The target was flavin reductase from Micromonosporaceae.

Target sequence: MIGREERWRRHVPVRPSYRCRACGLDWPCPDGRLALLIGFRGSRVGLMVYLGSHLARALQELPEVPPTLLVGRFLHWVPRRR

Starting minibinder sequence: RREEIVSSAADAARNDPDRAFDELQELAEDDDDDDEDSIERKILAALAIILNGAAAAGISSERIREVLREFLDSLSDYDISDRTRERAERLIQ

Every structure and binding outcome here came from prediction, and none was measured.

Round 1 made two replacements in the starting design, E29I and V67M. The binder's Glu29, in helix 2, had rested against target Trp8 and formed a salt bridge with Arg9, while its Val67, in helix 4, had touched target Val71. Predicted affinity held about level, so the starting design remained the reference. Ile29 traded the salt bridge for contact with target Phe40, and Met67 reached further, to target Leu59 and Pro67. The binder's Ile50 and Ile59 each lost a contact, so gains and losses may have cancelled.

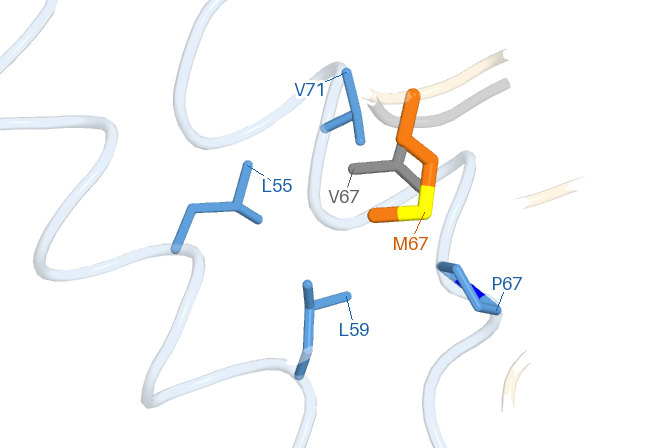
V67M beside target Leu55, Leu59, Pro67 and Val71, with the old side chain in gray, the new one in orange and the target's residues in blue. Only one of the repeated predictions is pictured each time, with dashes for its possible hydrogen bonds; only those that persist from model to model count as bonds in the text.

Round 2 tested D18S. The binder's Asp18, in helix 2, had formed salt bridges with target Arg15 and Arg57. Computed binding was essentially unchanged, and the reference stood. Ser18 only grazed Arg57. The lost charge pairs apparently contributed little, as can happen when water competes for charged side chains.

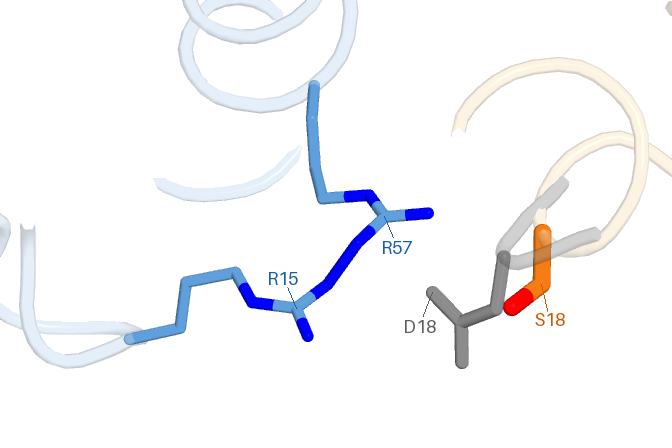
D18S with target Arg15 and Arg57.

Round 3 combined D22S and A57T. On the binder, Asp22 in helix 2 had paired with target Arg57, and Ala57 in helix 3 had lain against target Gln60. The calculation disfavored the pair, and it was dropped. Ser22 hardly reached the arginine. Thr57 added contact with target Leu59, which the binder's Ile59 then no longer touched. Either the missing salt bridge or crowding by the branched threonine could have been responsible.

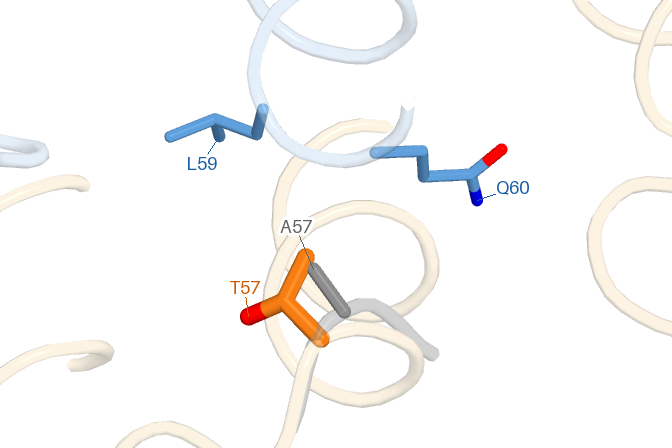
A57T with target Leu59 and Gln60.

In round 4 the replacements were D18Q and F21W. The binder's Asp18 had bridged target Arg15 and Arg57, and Phe21, a turn along helix 2, had covered target Ala56 and Arg57. By the model, this variant was about as likely to bind as the reference, which was kept. Gln18 only brushed the arginines, again suggesting that the charge here was dispensable. Trp21 lay against target Arg57 and Gln60, so a larger ring seemed to fit without adding much.

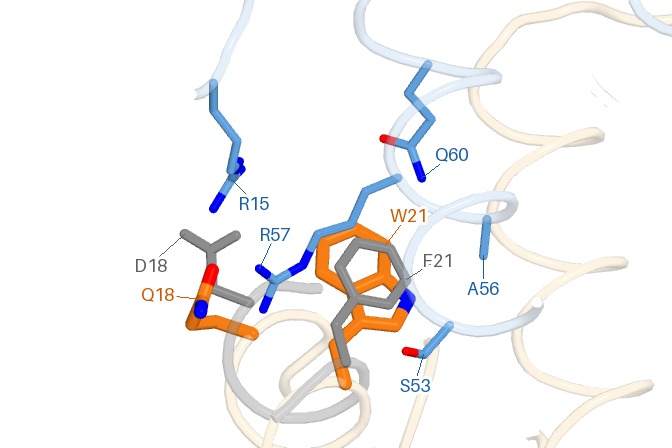
F21W and D18Q near target Arg15, Ser53, Ala56, Arg57 and Gln60.

Round 5 introduced F71Y and Y78W. The binder's Phe71, in helix 4, had sat against target Met48 and Leu75, and its loop residue Tyr78 had just skimmed target Arg82. Predicted affinity fell, and neither replacement was kept. Tyr71 retained the ring's contacts and added a hydrogen bond to the Met48 backbone, while Trp78 lay against target Arg44 and Arg81. However, the binder's Ile43 and Ala46 came away from target Val45 and Val49. The added bulk may have disturbed the seating of helix 3.

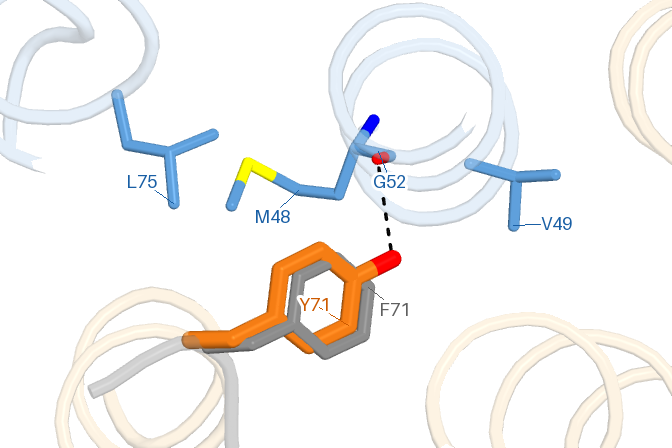
F71Y among target Met48, Val49, Gly52 and Leu75.

Round 6 paired G53A with L75F. The binder's Gly53, in helix 3, had made only faint contact with target Ala56 and Gln60, and its Leu75, in the loop after helix 4, had touched target Met48. Computed binding went up, and this design became the reference. Ala53 settled against Ala56 and Gln60, with a backbone hydrogen bond to the latter, and Phe75 spanned target Val45 and Met48. Both plausibly filled spare room, and alanine also suits a helix better than glycine, but their shares of the gain were not separated.

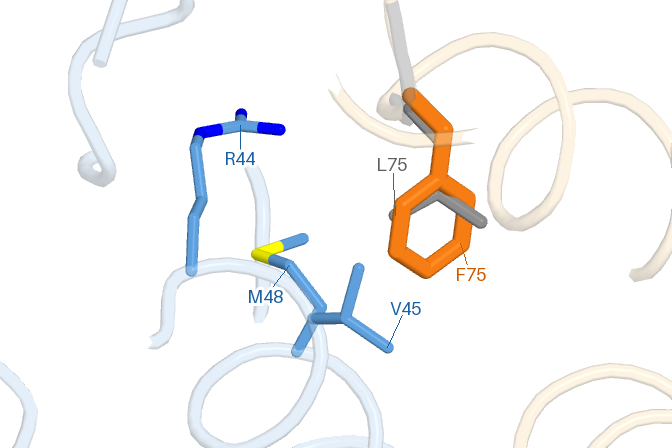
L75F with target Arg44, Val45 and Met48.

Round 7 applied I50G and R63H to the new reference. The binder's Ile50, in helix 3, had nestled against target Gly52 and Ala56, and Arg63, in helix 4, had met target Pro67. Predicted affinity fell sharply, and the pair was discarded. His63 still met the proline, but Gly50 had no lasting contact, and the interface shifted, costing salt bridges to target Arg15 and Arg44. Losing the isoleucine was the likelier cause, since the target's small residues leave a hollow for a hydrophobic side chain to fill.

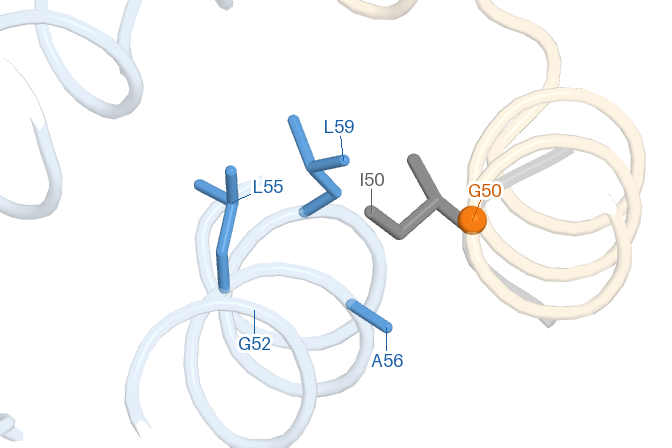
I50G facing target Gly52, Leu55, Ala56 and Leu59.

F21A and K42Y followed in round 8. The binder's Phe21 had covered target Ala56 and Arg57, and its Lys42, in helix 3, had leaned on target Val45. The calculation strongly disfavored the variant, leaving the reference in place. Tyr42 stayed on Val45, whereas Ala21 touched only target Ser53, and hydrogen bonds to target Gln60 and His76 disappeared elsewhere. Given the earlier tolerance of tryptophan, position 21 probably needed a large side chain, although the tyrosine could also have contributed.

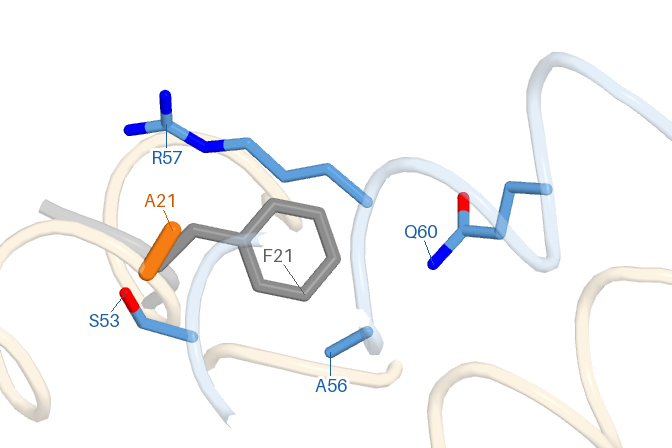
F21A with target Ser53, Ala56, Arg57 and Gln60.

Round 9 tried D34Y and A53T. The binder's Asp34, in the loop between helices 2 and 3, had no persistent partner on the target, while Ala53 had touched target Ala56 and Gln60. Computed binding scarcely moved, and the reference was retained. Tyr34 found no partner either. Thr53 kept both neighbors but lost the backbone hydrogen bond to Gln60, suggesting that the site had room for a slightly larger residue and did not depend on that bond.

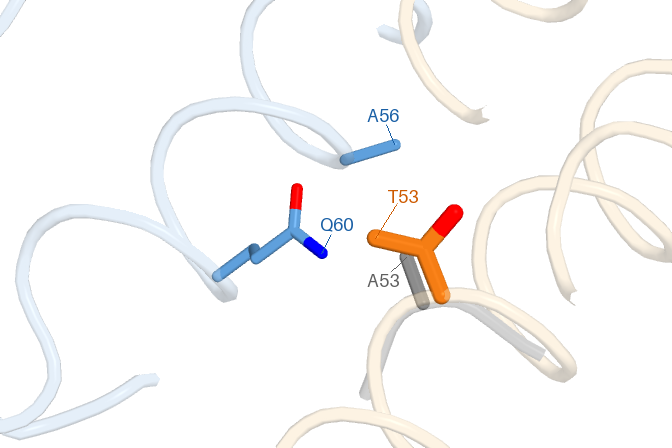
A53T with target Ala56 and Gln60.

Round 10 brought I43V together with S74I. The binder's Ile43, in helix 3, had pressed against target Val45, and Ser74, at the end of helix 4, had made a backbone hydrogen bond to target Arg44. The pair was predicted to diminish binding and was not carried forward. Ile74 preserved the bond and added contacts with target Met48 and Leu75, but Val43 fell almost out of reach of target Val45 and Val49. The shorter side chain may have left a gap, or Ile74 may have crowded an already occupied patch.

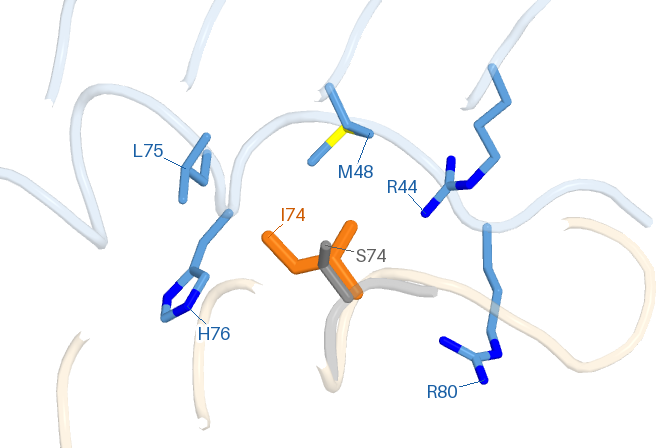
S74I with target Arg44, Met48, Leu75, His76 and Arg80.

Round 11 made the single replacement A53L, where the binder's alanine had fitted against target Ala56 and Gln60. By the model, the variant was far less likely to bind, and Ala53 stayed. Leu53 touched Ala56 but lost Gln60, and the binder's Asp18, Leu24 and Ile43 also lost contacts. A space that accommodated alanine or threonine was probably too tight for leucine, forcing the binder to shift.

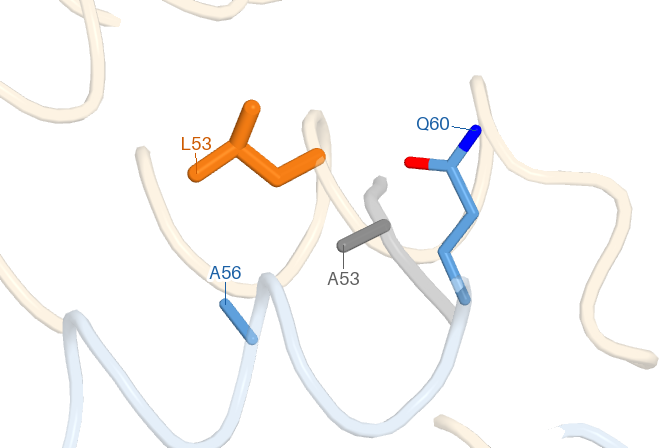
A53L with target Ala56 and Gln60.

In round 12, F75W was combined with Y78D. The binder's Phe75 had spanned target Val45 and Met48, and its Tyr78 had rested on target Arg82. Computed binding went down, so the reference held. Trp75 extended to target Val49, but the binder's Ile43, Ala46 and Phe71 lost their contacts with target Val45, Val49 and Met48, respectively. Asp78 made only glancing contact with target Arg81 and Arg82, despite its complementary charge. The larger ring may have displaced its neighbors, though losing the tyrosine could also have mattered.

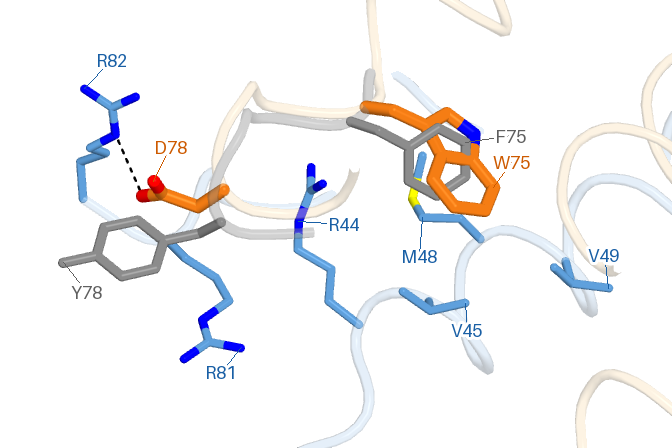
F75W and Y78D with target Arg44, Val45, Met48, Val49, Arg81 and Arg82.

Round 13 examined I39V and V67A. The binder's Ile39, in helix 3, had touched target Val45, and its Val67 had lain against target Pro67 and Val71. The calculation disfavored these replacements, and both were set aside. Val39 still reached Val45, but the binder's Lys42 and Ile43 no longer did, and Ala67 was nearly clear of its former partners. Trimming two hydrophobic side chains at once probably loosened the fit.

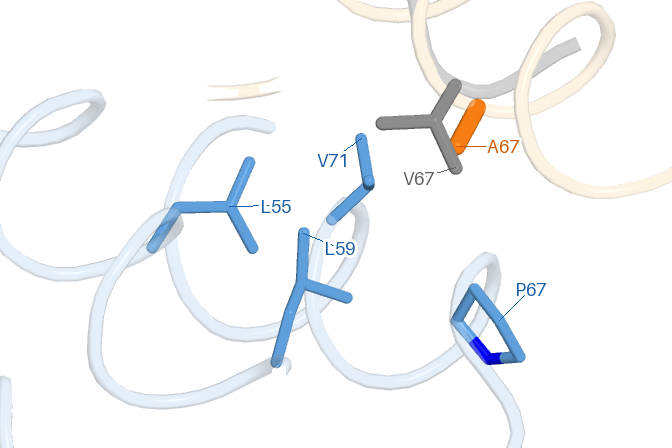
V67A with target Leu55, Leu59, Pro67 and Val71.

Round 14 tested I39T with F71L. The binder's Ile39 had met target Val45, and its Phe71 had sat against target Met48 and Leu75. Predicted affinity fell steeply, and the reference was unchanged. Thr39 remained on Val45, while Leu71 lost Met48 and only grazed target Leu75. Leucine likely could not fill the space the ring had occupied, although placing a polar threonine on a hydrophobic patch may have added to the cost.

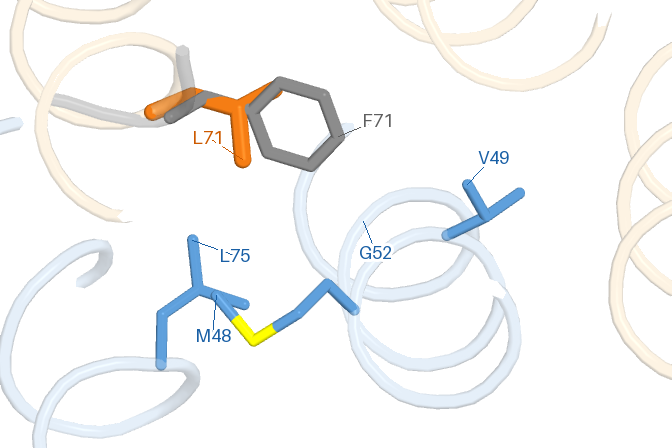
F71L among target Met48, Val49, Gly52 and Leu75.

Round 15 made D34R alone, at the binder loop position where aspartate had no stable contact with the target. The calculation showed no real preference, and Asp34 was kept. Arg34 also failed to engage the target, so even a charge reversal seemed unimportant here, presumably because the side chain faced solvent.

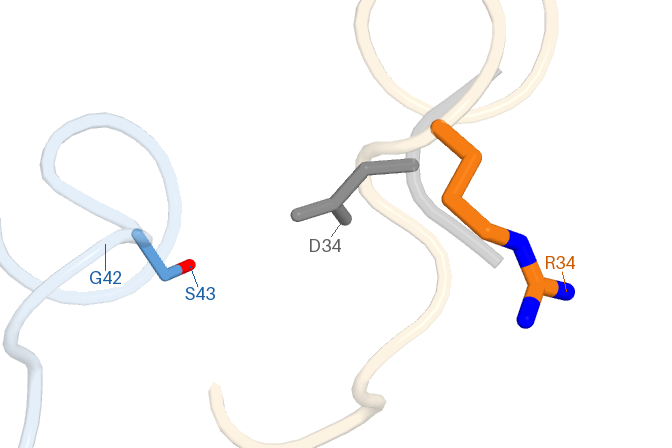
D34R near target Gly42 and Ser43.

Round 16 returned to the binder's unpartnered Asp34 with D34Y, this time on its own. Predicted affinity stayed about the same, as did the reference. Tyr34 made no lasting contact, and a new hydrogen bond from the binder's Asp33 to the backbone of target Gly46 brought no evident benefit. This supported the reading that both replacements in round 9 had been individually neutral.

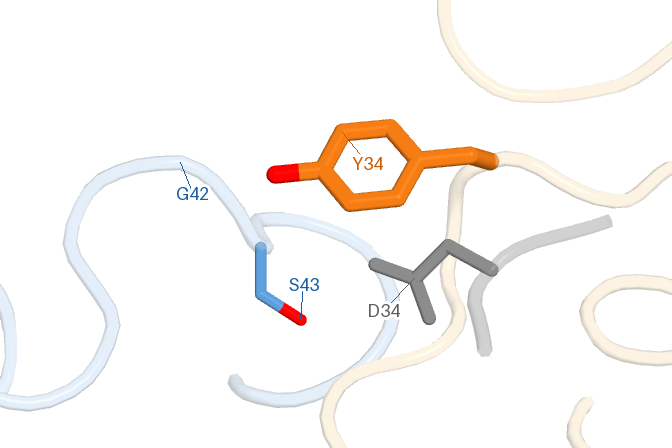
D34Y near target Gly42 and Ser43.

Round 17 tried L24V in helix 2, where the binder's leucine had touched target Val49 and Ser53. The replacement was predicted to boost binding, and the variant became the reference. Val24 touched only Ser53, but helix 3 adjusted: the binder's Lys42 moved from target Val45 to Val49, and its Ile49 gained target Ser53 and Ala56. The backbone hydrogen bond from binder Ala53 to target Gln60 was lost. The shorter side chain may have let the neighboring helix settle more closely on the target.

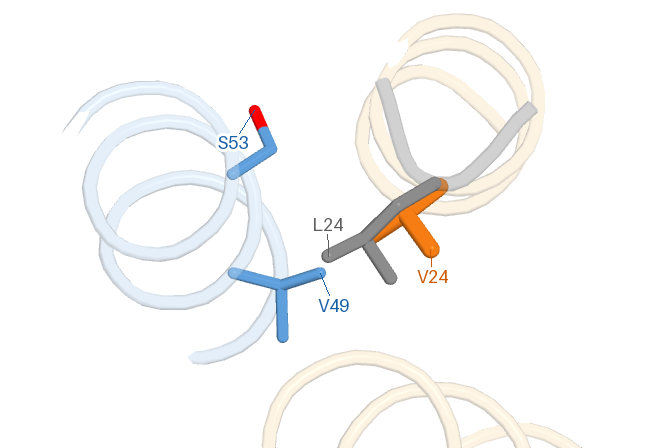
L24V with target Val49 and Ser53.

Round 18 introduced F75Y and D79L. In the loop after helix 4, the binder's Phe75 had covered target Val45 and Met48, and Asp79 had formed a salt bridge with target Arg44. Computed binding went down markedly, and neither replacement was adopted. Tyr75 kept only Met48, Leu79 had no regular partner, and the backbone hydrogen bond from binder Ser74 to Arg44 vanished too. Releasing that arginine and bringing a hydroxyl to a hydrophobic surface were both plausible causes.

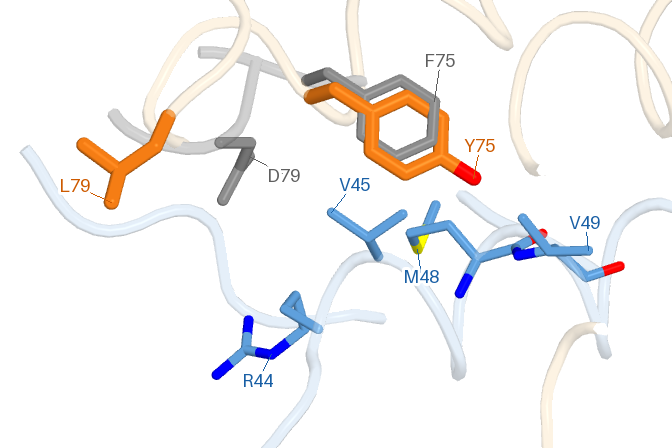
F75Y and D79L with target Arg44, Val45, Met48 and Val49.

Round 19 combined V24I and E70K. The binder's Val24 had touched target Ser53, and Glu70, in helix 4, had lain against target Val71 and hydrogen-bonded to His76. By the model, the variant was less likely to bind, so the reference stood. Ile24 still met Ser53, and Lys70 touched target Thr68, Val71 and His76 without the hydrogen bond. The binder's Phe21 shifted, and its Asp22 lost the salt bridge to target Arg57. Renewed bulk at position 24 may have unsettled helix 2, or the arginine-rich target may have repelled the lysine.

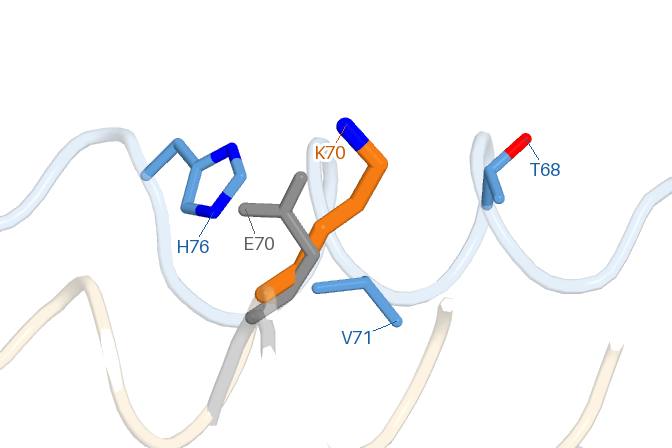
E70K with target Thr68, Val71 and His76.

The best design overall was that of round 17, which carried L24V, G53A and L75F. It was favored over the starting design by the calculation, and its interface was predicted with confidence.

Final sequence: RREEIVSSAADAARNDPDRAFDEVQELAEDDDDDDEDSIERKILAALAIILNAAAAAGISSERIREVLREFLDSFSDYDISDRTRERAERLIQ

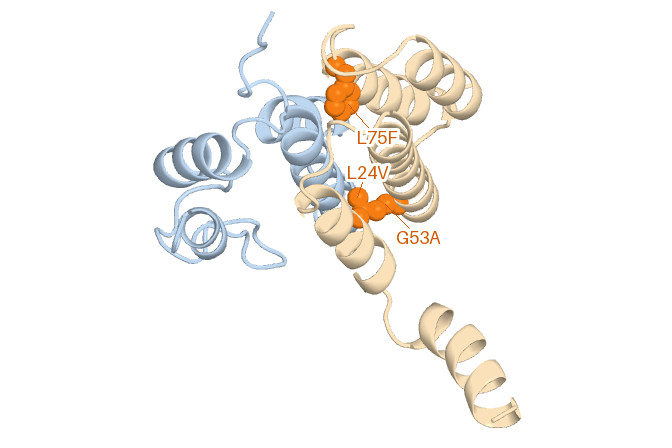
The final complex, with the target in pale blue, the binder in pale orange and the side chains that differ from the start as orange spheres.

For this target, the predictions favored a closely fitted hydrophobic core. On the binder, that meant phenylalanine at 71 and 75 around target Met48, isoleucine at 50 over target Gly52 and Ala56, and an aromatic ring at 21 against target Arg57. Isoleucine at 39 and 43 beside target Val45, and at least valine's bulk at 67, also appeared useful. Most of these preferences were inferred from paired replacements. The clearest single results concerned size: valine was favored over leucine at binder position 24, and position 53 accepted alanine or threonine but not leucine.

At the rim, the predictions leaned toward keeping the binder's Asp22, Glu70 and Asp79 opposite target Arg57, His76 and Arg44, although none was tested alone. Binder positions 18 and 34 tolerated every replacement tried. The changes to avoid, by the model, were hollowing out the core, adding hydroxyls or extra bulk to the rings at 71 and 75, and gaining a local contact at the expense of the neighbors' fit.